Client: My target is human CPPED1, a serine/threonine-protein phosphatase: MSAAEAGGVFHRARGRTLAAFPAEKESEWKGPFYFILGADPQFGLIKAWSTGDCDNGGDEWEQEIRLTEQAVQAINKLNPKPKFFVLCGDLIHAMPGKPWRTEQTEDLKRVLRAVDRAIPLVLVSGNHDIGNTPTAETVEEFCRTWGDDYFSFWVGGVLFLVLNSQFYENPSKCPSLKQAQDQWLDEQLSIARQRHCQHAIVFQHIPLFLESIDEDDDYYFNLSKSTRKKLADKFIHAGVKVVFSGHYHRNAGGTYQNLDMVVSSAIGCQLGRDPHGLRVVVVTAEKIVHRYYSLDELSEKGIEDDLMDLIKKK

The starting design is an 80-residue minibinder: SMKVKIEIRADSPETLEKVIEIVKEIAEILGLKVEITREGDTVRVEIEGVDPFLLRLALSIIVREARELGAKVEFRIEKE

Folding the sequences together gives this model.
């Protein structure tokens, strides 16, 4: 029984770690390497958005299936292979308790099974996956379906942290779960400082900010000013260089001190003018370089030569 | 229920008309009650609904789209 069959294709995170990348094999710098980031396949949203029923709609997601299949095929063609494929939340559209959630989930699992088994999946929880106001029950459902909602792993001397950012948006029905993540996060950030890891990178669904740490609260697409400043300061102190997010369905971002906030646009429904796409993220000893590609560009032309040169550099 | 009041000002009549279209579209998509009035260079919007997350989503989109078009935007959130 392969790891994909035993825990599904997803290499489910358990025990706050990811077995695809055992820490004892990944603690030393072994770059350059790259990974692929996608966000918001959100099976159901295109139909729900077009019919004006975003809370209950989305009884059809064939277009999101086709787009996500295109993404998987583009990733499978890449040579050398990416180290992993991360989906940065809103895996499906239907929130806990809403119609079609089971069907959307099973179809996404089927599509993701086509990812090359040499490319581990990293799954990040979004507000649609775990609810706008998560509870112990909705968190447990996510964890049964996809694996841990927060965890860490190492790749080539780089520490990756996956956070459940909904705890920072609305922990009112699960304050002890938020507290557990806070304690765990402080421990991970301490490890990042003590080990002098090559880089530390965060994945979370909700961006800290869209353009500037000092921007106004927008009450949906960013975290509150007090929350994002506290998190950003913790990340900076620990040497985190970049946070990757989705949620906005538009490319966005900015820099606060040494920390980059990178918001990546959607595989699925777009709320702006970006093409459906994926982000190529290249990790070298010195820096993290990333670029957003349309699905068509990546499928037809692959990764551009300047990024490929970085990936192949010794 | 909750109510959001938004004031949007722009020098360009074309900008205000685009903002009004955005407000109507988002309110319709999210199933929210909206009232729009225009006085000169100012558009006033009142949006009402029982789901605070849908109201926040509407507010976020409207404010950012209006500001991207160059409008000045102020808002407040009221509970009733």

How does it sit?

Consultant: The predictions cannot place it reliably on the target. Every structure and binding effect here is computed, and none of these binders has been made or tested.

Client: What does E25→Y/F53→Y/L57→M do to the binder?

Consultant: Predicted affinity increases greatly, making this the running best. On the binder's second helix, M57 lies against target W49 and Y220, while Y53 meets target N132, E169 and Y220 and hydrogen-bonds to E169 and N170. Y25, on the first helix, only grazes target W49. Flexible, nonpolar methionine plausibly suits those aromatic rings, but no substitution can be credited alone.

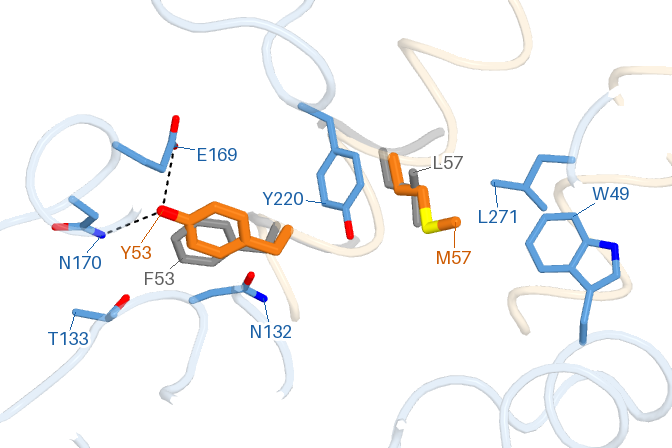
F53→Y/L57→M, with old side chains in gray, new ones in orange, and target residues including W49, E169 and Y220 in blue. These views use one predicted model apiece and draw its polar contacts as dashes; a bond that most other predictions lack is treated as absent in the text.

Client: And M57→F/S60→Y?

Consultant: Computed binding goes down sharply, and the binder's placement becomes uncertain. In the running best, binder S60 hydrogen-bonds to target D218 and rests against F221. Bulky rings may not fit where methionine and serine do, though either could be responsible.

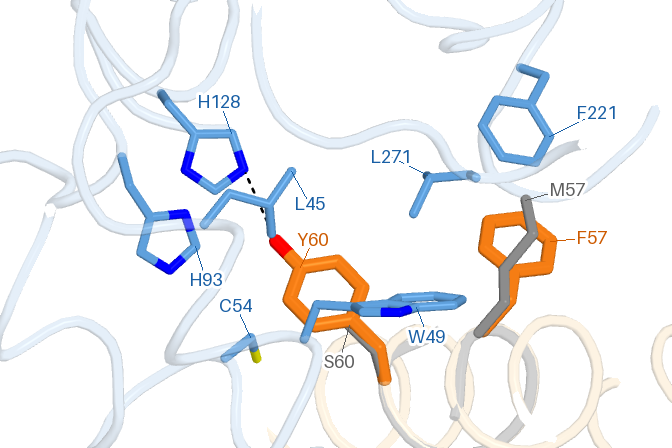
M57→F/S60→Y near target W49 and F221, with the old binder overlaid on the new pose.

Client: What about Y25→L/I29→E?

Consultant: This variant is far inferior by the score and has no dependable pose. Binder I29 otherwise leans on target W49 from the first helix, so a charge there may spoil a hydrophobic contact, although its effect is not isolated.

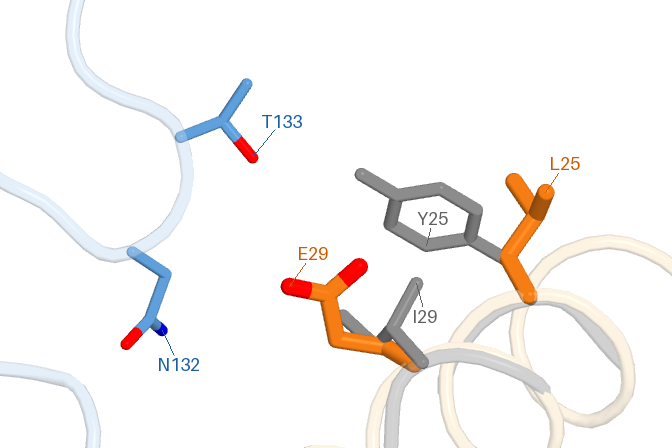
Y25→L/I29→E near target N132 and T133, with the old binder overlaid on the new pose.

Client: How does Y25→E/R64→Q fare?

Consultant: It is expected to reduce affinity. Binder position 64, on the second helix, trades a salt bridge with target D218 for hydrogen bonds to Y248 and R250, while binder E25 finds no lasting partner. Neutral glutamine may be a poorer match for the target's acidic loop.

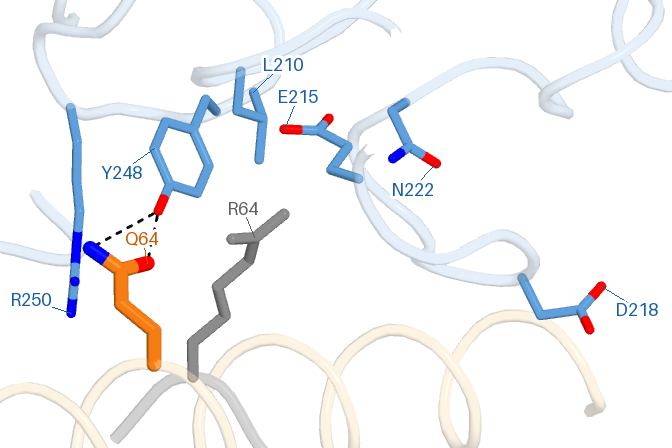
R64→Q among target residues including D218, Y248 and R250.

Client: And Y25→E/V63→L/F75→Y?

Consultant: The modelled interaction gets much stronger, and this becomes the running best. The pose shifts, with binder E25 forming a salt bridge to target R273. Binder L63, on the second helix, brushes target Y219, and Y75, on the fourth strand, adds a hydrogen bond to that same tyrosine. Binder L30 moves from target C54 onto W49 and L271, and binder G31 makes a backbone hydrogen bond with target W49. The gain may come from this overall reseating.

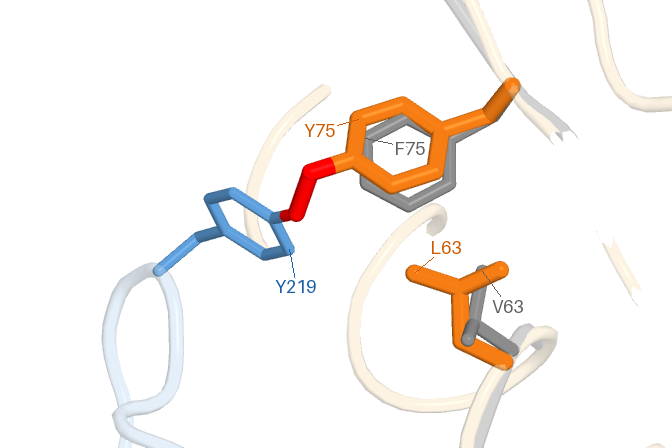
V63→L/F75→Y beside target Y219, with the old binder overlaid on the new pose.

Client: What happens with D51→Y?

Consultant: Predicted affinity stays about level. This binder loop position keeps its hold on target C54 and adds packing and hydrogen bonds with target D53 and D55. Binder G31 loses its backbone bond, however, so gains and losses may cancel. D51 stays.

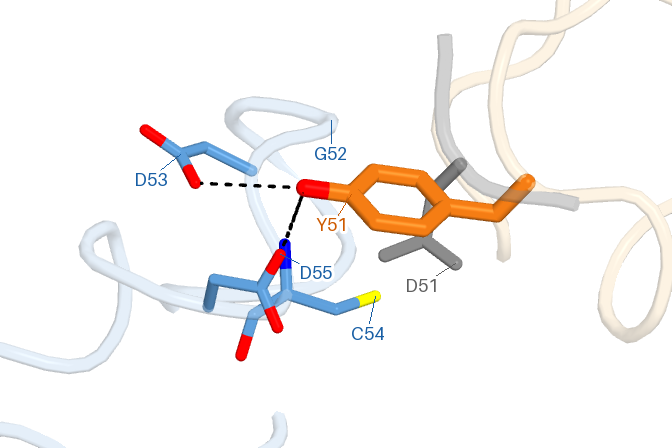
D51→Y beside target G52, D53, C54 and D55.

Client: And I61→L?

Consultant: The modelled interaction gets weaker. On the binder's second helix, leucine keeps isoleucine's contacts with target F221, R250 and L271 and adds Y248. Yet binder L59 leaves target Y219, and binder R64 loses its salt bridge to target E215. The different branching may nudge the helix out of place.

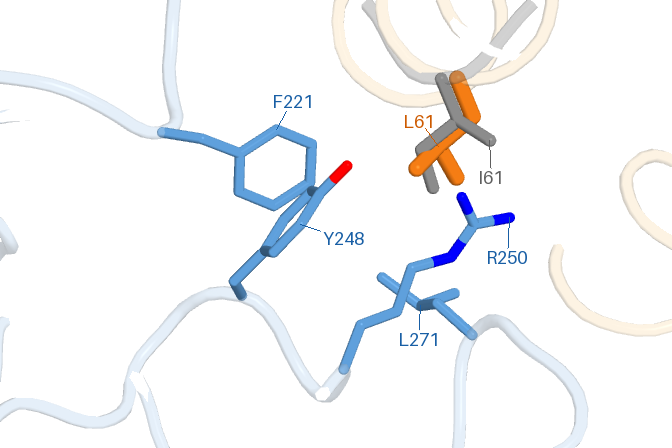
I61→L among target F221, Y248, R250 and L271.

Client: What does R67→K do?

Consultant: Computed binding is essentially unchanged, so R67 remains. Lysine, on the second helix, forms a salt bridge with target D216, which arginine scarcely reaches, while binder I61 loses contact with target R250. A charge pair competing with water may add little.

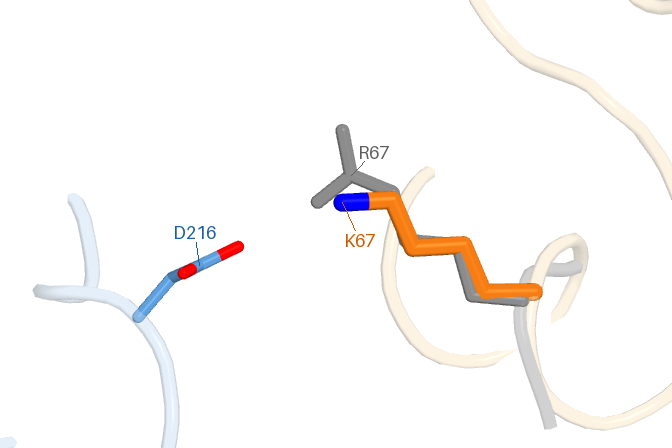
R67→K beside target D216.

Client: How about Y53→E/Y75→F?

Consultant: It is expected to enhance affinity slightly, and becomes the running best. Binder E53 gives up target N132 but stays against Y220 and gains a hydrogen bond to it. Binder F75 still rests on target Y219 without a hydrogen bond, suggesting that the hydroxyl is dispensable.

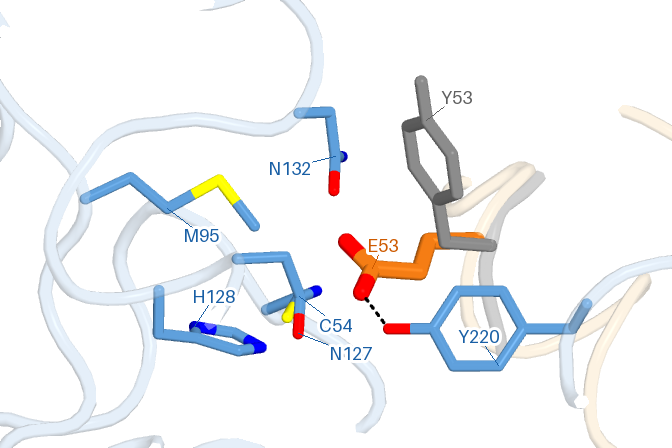
Y53→E with target residues including N132 and Y220.

Client: And V50→R/I61→L/L63→V?

Consultant: Predicted affinity decreases slightly. Binder loop position 50 loses its faint contact with target G52, and the shorter V63 no longer reliably reaches target Y219. Binder L61 again adds target Y248. That substitution is unfavorable alone in the earlier variant and may contribute here.

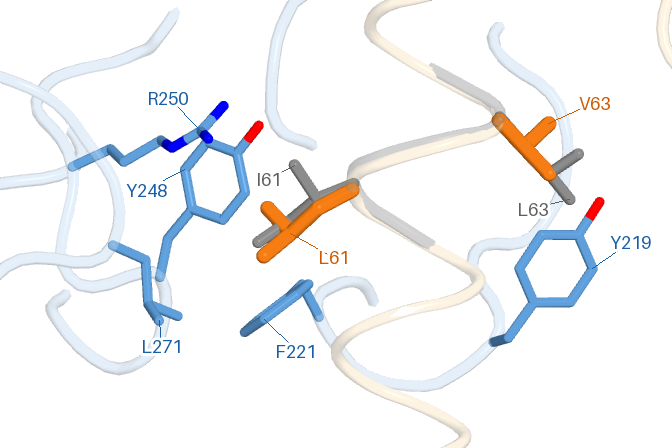
I61→L/L63→V near target Y219, F221, Y248 and L271.

Client: What about I29→P?

Consultant: Computed binding goes down. Proline still touches target W49, but both it and binder L30 lose target L271. Lacking a backbone amide hydrogen, proline may distort the end of the first helix, and new contacts nearby apparently do not compensate.

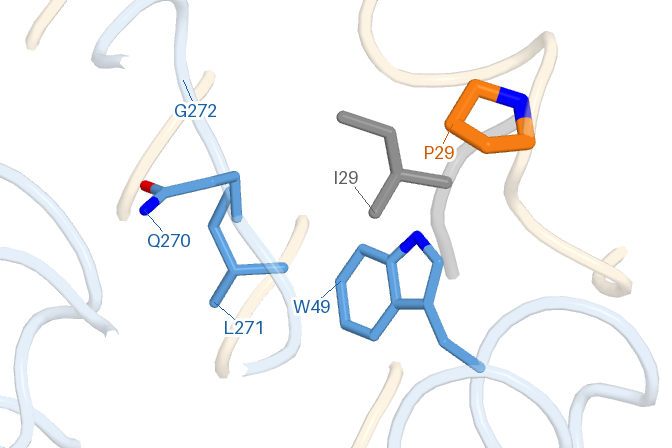
I29→P near target W49 and L271.

Client: How does I61→L/L63→I/E68→R compare?

Consultant: It is about equal by the score and is not kept. Binder positions 61 and 63 retain their partners. On the same helix, R68 turns a repulsion with target E211 into a salt bridge but approaches the positive target R250. Binder E25 also loses its salt bridge and E53 its hydrogen bond, so the effects may offset one another.

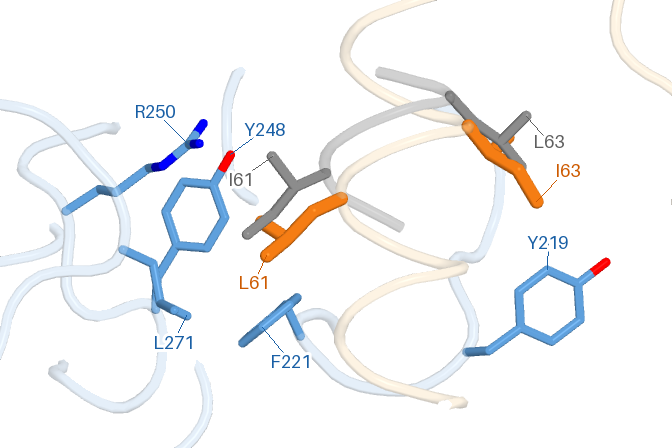
I61→L/L63→I near target Y219, F221 and L271.

Client: And L63→I alone?

Consultant: The modelled interaction hardly changes, and L63 stays. Isoleucine touches target Y219 more lightly, suggesting that close packing matters little here.

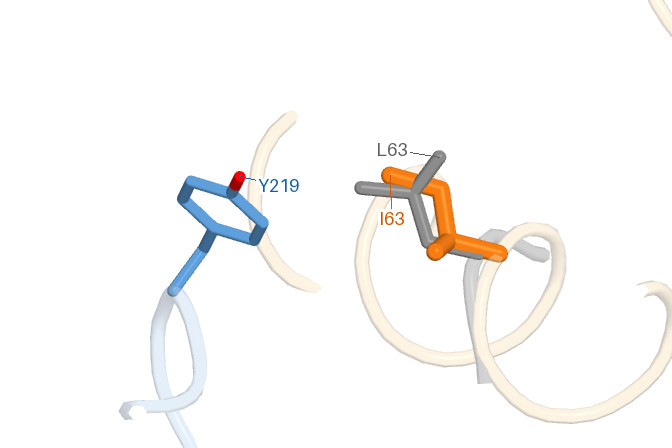
L63→I beside target Y219.

Client: What of E53→Y/L63→V?

Consultant: Predicted affinity holds roughly steady, and the running best stands. Binder Y53 lies against target Y220 without glutamate's hydrogen bond, and binder V63 just skims target Y219. Both positions appear tolerant.

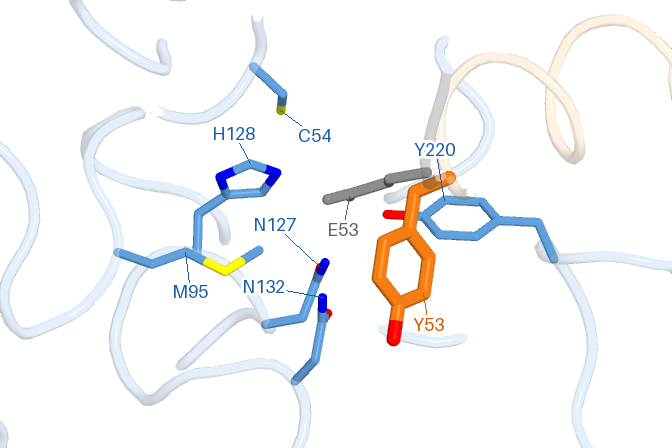
E53→Y with target residues including N132 and Y220.

Client: Which design is best overall?

Consultant: The one carrying F53→E/L57→M/V63→L, whose computed binding is far above the start's: SMKVKIEIRADSPETLEKVIEIVKEIAEILGLKVEITREGDTVRVEIEGVDPELLRMALSIILREARELGAKVEFRIEKE

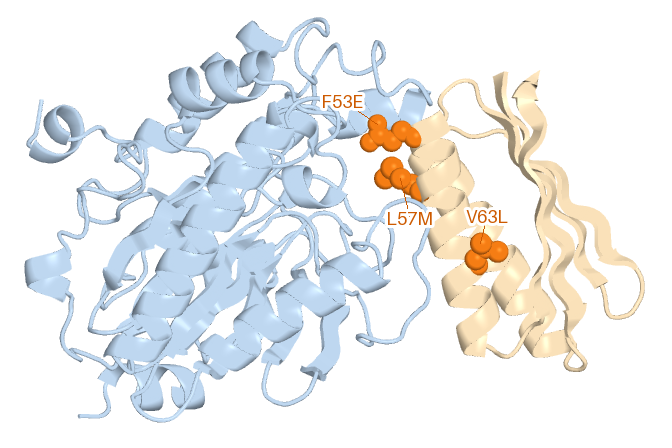
The final complex, with the target pale blue, the binder pale orange, and side chains differing from the start as orange spheres.

Client: So what does this target want from a binder?

Consultant: The predictions favor a hydrophobic center, with binder I29, L30, M57 and I61 covering target W49, Y220, F221 and L271, and binder L59, L63 and F75 against target Y219. Around it, they favor a small residue at binder position 60 and complementary charges: binder R64 with target E215 and D218, and binder E25 and E65 with target R273 and R250, respectively. Much of this is inferred from contacts and combined substitutions.

Binder position 53 appears to accept glutamate or tyrosine, 63 leucine, isoleucine or valine, and 75 phenylalanine or tyrosine. The predictions disfavor proline at 29 and, on its own, leucine at 61. They also disfavor the variants that put a charge at 29, crowd 57 and 60 with rings, or remove the charge at 64. Extra hydrogen bonds or salt bridges at the rim bring little predicted benefit when existing contacts are lost in exchange.